The target is nucleoredoxin-like protein 2 from Limulus polyphemus: MELIKETKLIKRDKSEVEAKEFLRNKDLVGFFFGNRSCPWCLGFTSYLDDIYLKLQKQGASFEVVLISSDDKEEAMFGYMDQMEIGWPAIPFNSDVRQKLIQLYDVQAIPALIVVKKDGTVVTKDGVEELEEKEVEAFSEWSR
The starting binder is a nanobody, numbered straight along its chain: EVQLVESGGGVVQPGGSLRLSCVASRITKDIILMAWYRQTPGNQRDWLATITLSGRPVYADSVKGRFTVSRDNAKNTVYLQMNSLRPEDTALYYCRDFRSDYWGQGTLVTVSS

Here is the predicted structure of the unmutated complex.
């Protein structure tokens, strides 16, 4: 959480939001690692967004942030547009992308790291947990 | 142990249409994500489209606007509707569950003038 609080987040329409404002009063944050050239990332992104939208309608205190490993800024935005996601990304030119990969030891994509607002890691296996439990994974993460 | 079997391939003229089916068996859980791929000889399988359990589709740029993926959960079947077919769409077509490491025999689509 400390790595991200002082940065801006960028949406697919290229508007920006301060990370500390976007995440204010959110109990859980999902860091989703993926890129446009990974078909499993594309499929899981669609599924994650289905779950996210369902949770938002239920009033859940959960936000998702994309950490793109695309090699060009156009590819990152192309990914966000293709997937029609409403959740923001770490800006392409930010060194926070690589720092988060290193901090959470992300070795394969797609990956979903769920943390509490204080930075405590709830799970590094969010992809597998959503696959097994769907929306019920959130209830378990919230404990 | 989910098994997915592709069907519906055939020979069509350029500009024609074809609908492929992917029937699932040995199901112990819902198929949350299903994807369509195709392969030409000597090449790796190319991803075409993915569909979620709720029916939300995603398409590769090469087929967007021409292909439509859909599903009928009562029949455990996922479809690929292919329109405006071109000779470069000639390939062996596969469906695959996102978690599966299984590839079936596929179904052949030939587009020839």
């Amino acid at each position: 959480m400390e790595l991200i609080k002082e940065t801006k987040l960028i949406k697919r329409d290229k508007s920006e939001v301060e990370a500390k404002e976007f995440l204010r009063n959110k109990d859980l944050v999902g860091f989703f690692f993926g890129n446009r050239s990974c078909p499993w990332c594309l499929g899981f992104t669609s599924y994650l967004d289905d779950i996210y939208l369902k949770l938002q309608k239920q009033g859940a205190s959960f936000e998702v942030v994309l950490i793109s490993s695309d090699d060009k800024e156009e590819a990152m935005f192309g990914y966000m547009d293709q997937m029609e996601i409403g959740w923001p990304a770490i800006p392409f030119n930010s060194d926070v992308r690589q720092k988060l990969i290193q901090l959470y030891d992300v070795q394969a994509i797609p990956a979903l790291i769920v943390v509490k607002k204080d930075g405590t890691v709830v799970t590094k296996d969010g992809v597998e947990e959503l696959e097994e439990k769907e929306v019920e994974a959130f209830s378990e993460w919230s404990r | 142990e989910v098994q997915l079997v592709e069907s519906g391939g055939g020979v069509v003229q350029p500009g024609g249409s074809l609908r492929l089916s992917c029937v699932a068996s040995r199901i112990t859980k819902d198929i949350i994500l299903m994807a369509w791929y195709r392969q030409t000889p000597g090449n790796q399988r190319d991803w075409l489209a993915t569909i979620t359990l709720s029916g939300r589709p995603v398409y590769a740029d090469s087929v967007k606007g021409r292909f439509t993926v859909s599903r009928d959960n009562a029949k455990n079947t996922v479809y690929l509707q292919m329109n405006s077919l071109r000779p470069e769409d000639t390939a062996l077509y596969y469906c695959r569950d996102f978690r599966s490491d299984y590839w079936g025999q596929g179904t052949l689509v030939t587009v020839s003038s």
Every contact and outcome below is a structure prediction model's reading of the interface, not a laboratory result.

Does the Arg56 to Val variant hold on to the target more tightly? Seemingly not; its predicted grip loosens. Arg56 sits in the binder's second binding loop, CDR2. In the baseline it forms salt bridges with the target's Asp49 and Asp50, and its side chain hydrogen-bonds to the backbone of Met83. With Val56 the model no longer settles on a placement. The likely reason is charge: valine has none to offer two acids. The baseline keeps Arg56.

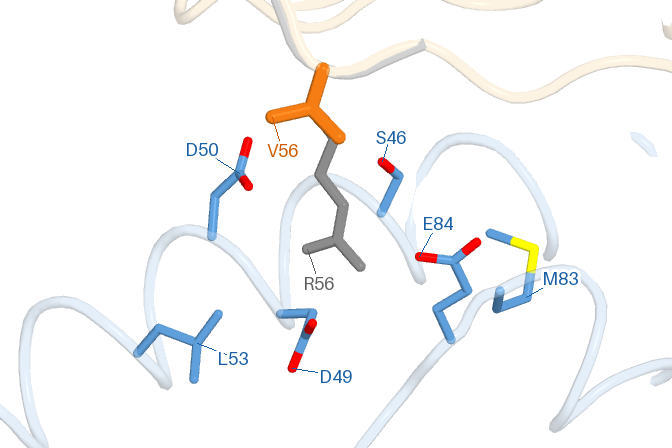
Close-up of Arg56 to Val, laid onto the earlier design's pose, with the old side chain gray, the new one orange and target residues including Asp49, Asp50 and Met83 in blue. In every panel, a dashed line is a polar contact in that particular model; the description keeps to bonds found in a majority of the models.

When comparing with the baseline, does Ile32 to Pro improve binding to the target? No, predicted binding is on a par. Ile32, in the first binding loop, CDR1, rests against the target's Tyr47 and Glu131. Pro32 keeps no lasting contact with either, yet the ranking hardly moves. Perhaps this greasy contact contributes little by itself. The swap is not carried forward.

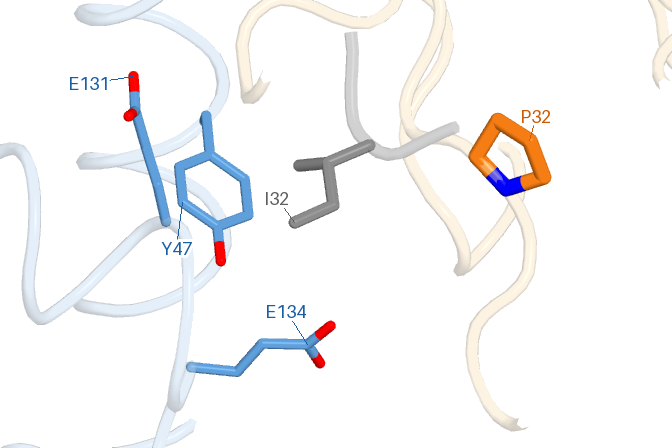
Close-up of Ile32 to Pro, with the target's Tyr47, Glu131 and Glu134.

Determine whether binding rises after Arg56 to Thr. No, it is predicted to fall. The same arginine is at stake, with its bridges to the target's Asp49 and Asp50. Threonine is polar, so it could still hydrogen-bond, but it is short and uncharged, and the model finds no dependable placement for this candidate. Polarity alone probably doesn't replace the positive charge. Arg56 stays.

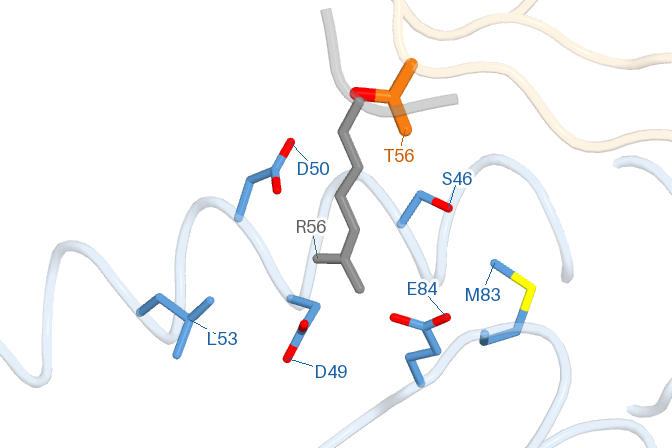
Close-up of Arg56 to Thr, with target residues including Asp49, Asp50 and Met83.

Gain, loss or no change from Leu33 to Arg? A predicted loss. Leu33, also in CDR1, lies against the target's Gly43 and Tyr47, a contact made by a nonpolar side chain. Arg33 is longer and charged, and the predicted complex loses its definition. A likely cause is that a charge is poorly suited to a spot that had been filled by grease. The baseline is unchanged.

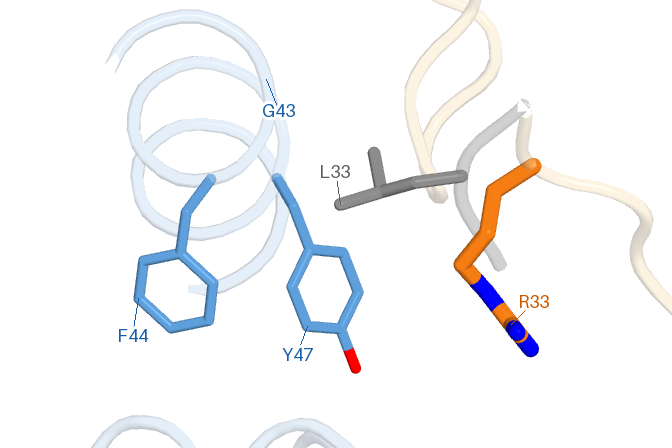
Close-up of Leu33 to Arg, laid onto the earlier design's pose, with the target's Gly43, Phe44 and Tyr47.

What does Arg56 to Ser do to the binder's affinity for the target? Lowers it, by prediction. Serine is smaller still than threonine and equally uncharged, so nothing at position 56 can pair with Asp49 and Asp50 as arginine does. Again the model offers no trustworthy pose, which fits the idea that charge matters here. Arg56 remains in the baseline.

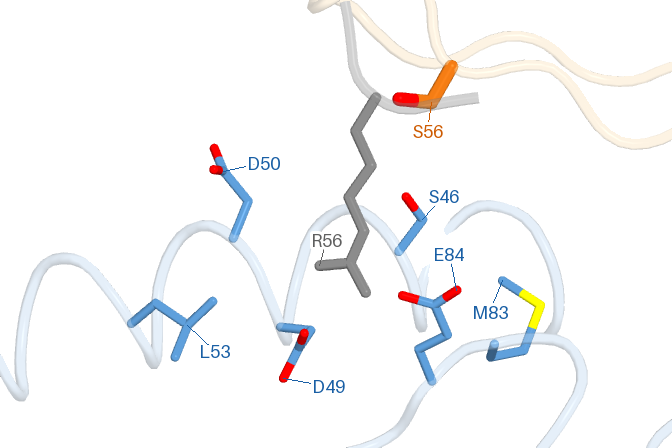
Close-up of Arg56 to Ser, with target residues including Asp49, Asp50 and Met83.

Does the variant with Lys29 to Arg and Ile32 to Pro hold on to the target more tightly? Seemingly not; its predicted grip stays similar. Both swaps are in CDR1. Lys29 only grazes the target's Glu132, whereas Arg29 forms a salt bridge with Glu134, a sensible pairing of opposite charges. Pro32 keeps the contact with Tyr47 but drops Glu131, and elsewhere the binder's Asp61 loses its salt bridge to the target's Arg36. These gains and losses may roughly cancel. Neither swap is kept.

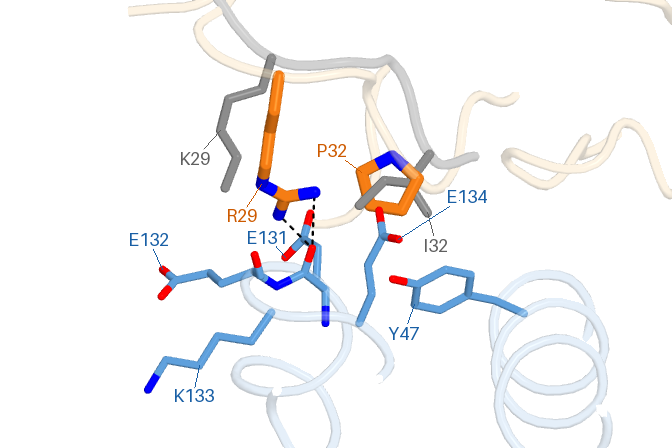
Close-up of Lys29 to Arg and Ile32 to Pro, with target residues including Tyr47, Glu132 and Glu134.

When comparing with the baseline, do Arg56 to Tyr and Asp97 to Ala, made together, improve binding? No, predicted binding is level. Tyr56 gives up the acids and lies against the target's Tyr47 instead. Position 97, in the third binding loop, CDR3, only skims Trp40 before and after. The whole binder also shifts: Arg99 gains a salt bridge with Glu128, while Ile32, Leu33 and Thr52 each lose a contact. An aromatic ring may find a substitute partner here, but the paired swap and the moved pose leave that uncertain. The baseline stands.

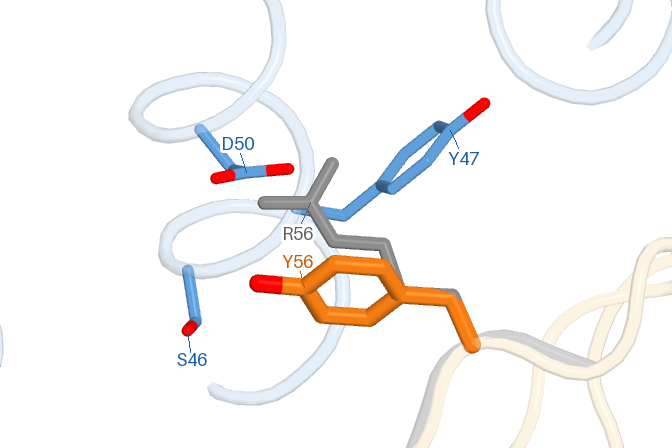
Close-up of Arg56 to Tyr, with the old binder laid onto the new pose and the target's Ser46, Tyr47 and Asp50.

Determine whether binding rises after Thr50 to Lys. No, it is predicted to fall, and by a wide margin. Thr50, in CDR2, is a small residue resting on the target's Gly43. Lysine is much longer and carries a charge, and the model can no longer place the binder with confidence. Size and charge could each be to blame. Thr50 stays.

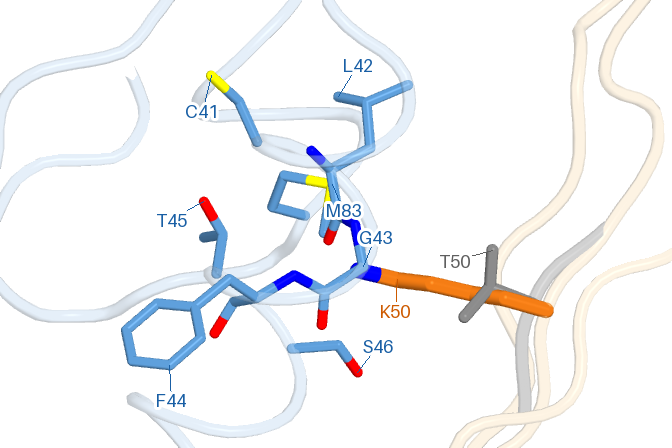
Close-up of Thr50 to Lys, laid onto the earlier design's pose, with target residues including Leu42, Gly43 and Phe44.

Gain, loss or no change from Phe98 to Ile? A predicted loss. Phe98, in CDR3, touches the target's Trp40, Phe44 and Glu131. Isoleucine is still greasy but smaller, and it has no ring to set against two aromatic neighbors. The predicted pose becomes unreliable, which suggests that hydrophobicity alone isn't enough here. Phe98 is retained.

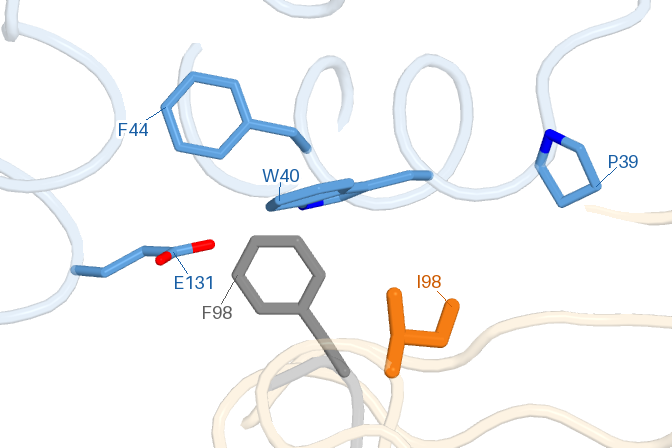
Close-up of Phe98 to Ile, with the target's Pro39, Trp40, Phe44 and Glu131.

What does Tyr59 to Asp do to the binder's affinity for the target? Nothing meaningful; predicted affinity holds steady. Tyr59, at the far end of CDR2, uses its backbone, not its side chain, to hydrogen-bond to the target's Gln82. Asp59 has no lasting contact. Around it, Leu33 gains Phe44 and Arg56 gains a hydrogen bond to the backbone of Ser46, while Thr52 loses its hydrogen bond to Asp50 and Asp61 its salt bridge to Arg36. The mixed changes may balance out. Tyr59 stays.

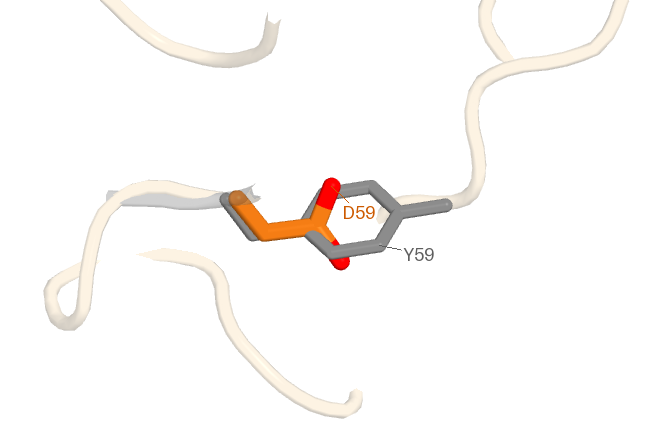
Close-up of Tyr59 to Asp, with the old binder laid onto the new pose and no target residue near enough to be drawn.

Does the Asp30 to Pro variant hold on to the target more tightly? Seemingly yes, by prediction. Position 30, in CDR1, has no steady contact with the target either before or after. The recorded gain is in CDR3, where the binder's Arg99 now forms a salt bridge with Glu131. How a swap in one loop leads to a contact in another isn't explained by the contacts. Pro30 joins the baseline.

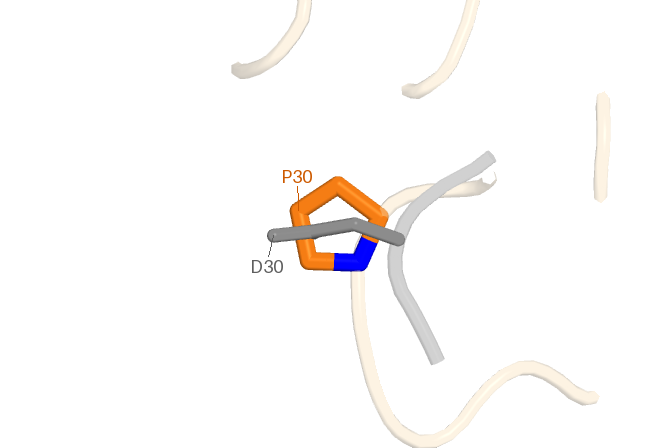
Close-up of Asp30 to Pro, with no target residue near enough to be drawn.

When comparing with this new baseline, do Leu33 to Ala and Phe98 to Arg, made together, improve binding? No, predicted binding declines. Leu33 now touches the target's Gly43 and Phe44, and Phe98 touches Trp40 and Glu131. The pair trims one greasy side chain and replaces the other with a charged one, and no clear pose survives. Losing nonpolar contact is a plausible cause, though the two swaps can't be told apart. Both original residues stay.

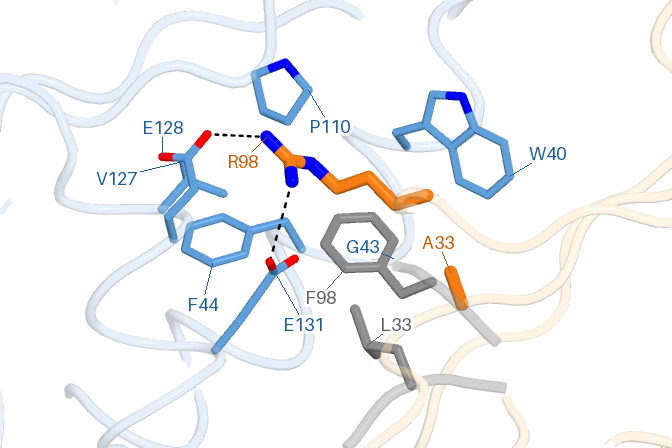
Close-up of Leu33 to Ala and Phe98 to Arg, with target residues including Trp40, Gly43, Phe44 and Glu131.

Determine whether binding rises after Ile32 to Pro, now tried beside Pro30. No, it is predicted to stay flat. Pro32 keeps Tyr47 but gives up Glu131, and the new salt bridge between the binder's Arg99 and Glu131 disappears too. Why those losses cost so little isn't clear from the contacts. Ile32 remains.

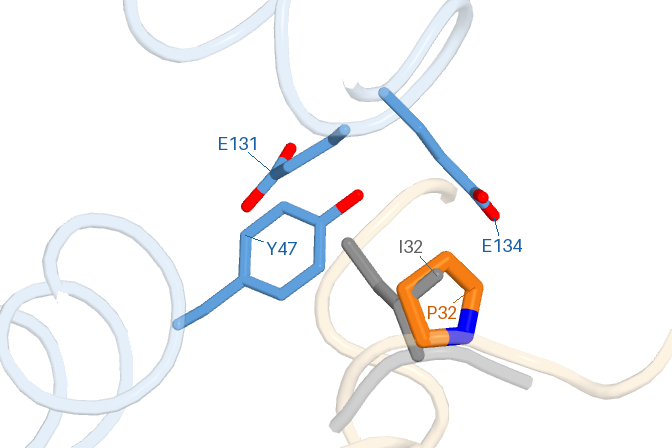
Close-up of Ile32 to Pro beside Pro30, with the target's Tyr47, Glu131 and Glu134.

Gain, loss or no change from Thr52 to Glu? A large predicted loss. Thr52, in the middle of CDR2, lies against the target's Ser46 and Tyr47. Glutamate brings a negative charge to a neighborhood that already holds the target's Asp50, so repulsion is a reasonable suspicion. The model finds no convincing placement. Thr52 stays.

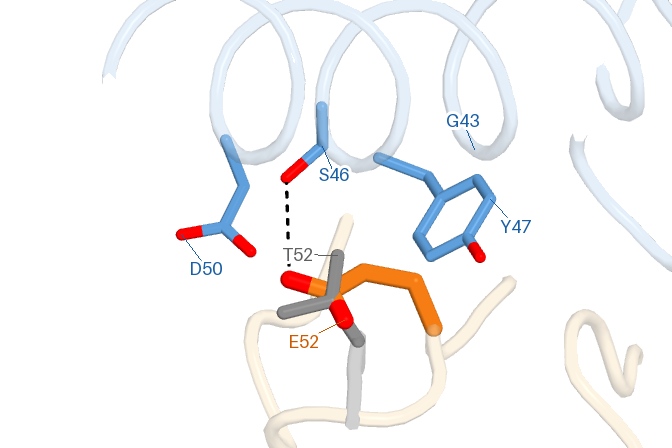
Close-up of Thr52 to Glu, with the target's Gly43, Ser46, Tyr47 and Asp50.

What do Thr52 to Ile and Asp101 to Gly, made together, do to the binder's affinity? They raise it, by prediction. Ile52 keeps Ser46 and Tyr47 and adds Gly43, as a larger nonpolar side chain might. Position 101, in CDR3, has no steady target contact in either version, but Arg99 loses its hold on Glu131. The contacts point toward Ile52, yet no candidate separates the two swaps. Both enter the baseline.

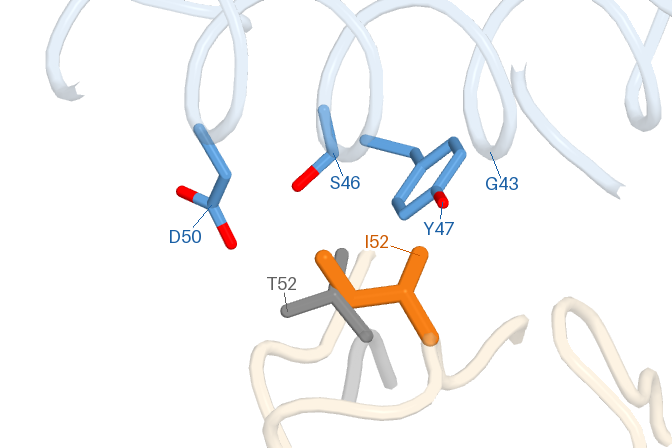
Close-up of Thr52 to Ile, with the target's Gly43, Ser46, Tyr47 and Asp50.

Does the Arg56 to Lys variant hold on to the target more tightly? Seemingly yes, by prediction. In the current baseline Arg56 touches Ser46 and bridges to Asp50. Lys56 keeps that salt bridge and rests on Asp50 as well, while Arg99 regains Glu131 and adds Glu132. Keeping the positive charge probably matters, though it doesn't explain why lysine outranks arginine. Lys56 is carried forward.

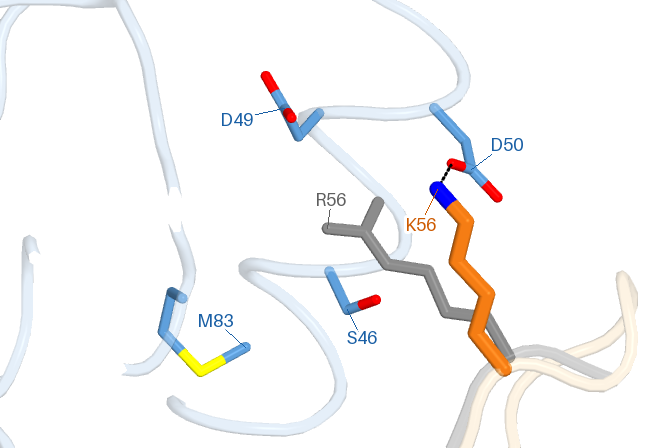
Close-up of Arg56 to Lys, with the target's Ser46, Asp49, Asp50 and Met83.

When comparing with the baseline, does Ser54 to Ile improve binding? No, predicted binding declines sharply. Ser54, in CDR2, hydrogen-bonds to the target's Asp50. Isoleucine's side chain can't form such a bond, and the predicted pose falls apart. Greasy bulk probably doesn't suit a spot facing an acid. Ser54 stays.

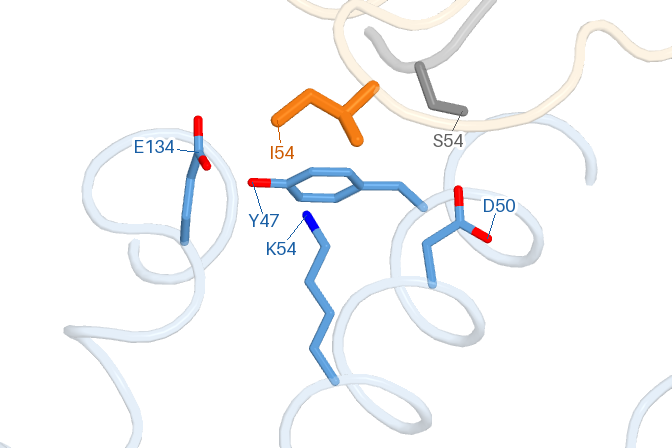
Close-up of Ser54 to Ile, with target residues including Tyr47 and Asp50.

The overall best therefore carries Asp30 to Pro, Thr52 to Ile, Asp101 to Gly and Arg56 to Lys. It is predicted to be far better than the start, with moderate confidence in its interface: EVQLVESGGGVVQPGGSLRLSCVASRITKPIILMAWYRQTPGNQRDWLATIILSGKPVYADSVKGRFTVSRDNAKNTVYLQMNSLRPEDTALYYCRDFRSGYWGQGTLVTVSS

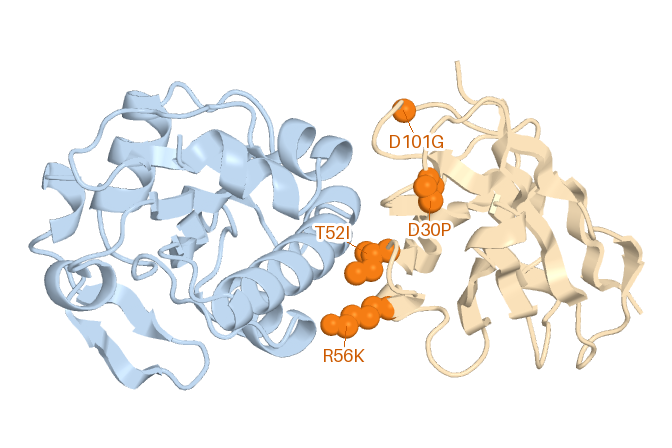
The whole final complex, with the target pale blue, the binder pale orange and the side chains that differ from the start as orange spheres.

What does this target want from a binder? The predictions favor a nonpolar center ringed by charge. Phe98 should stay aromatic, facing Trp40, since isoleucine alone lost ground. Leu33 should stay greasy against Gly43 and Phe44; arginine failed there, while alanine was tested only alongside another swap. Position 52 seems to welcome isoleucine, with the doubt that Asp101 changed too, and to reject glutamate. Position 50 should avoid lysine.

Around Asp50, the predictions favor a positive charge at 56, lysine over arginine, and a small hydrogen-bonding serine at 54. Valine, threonine and serine all did worse at 56; tyrosine held level, but in a shifted pose and with a second swap. Near Glu131 and Glu132, the positive Lys29 and Arg99 are sensible partners. Positions 32 and 59 tolerated the swaps tried, and Pro30 is a reminder that a residue touching nothing can still change the prediction.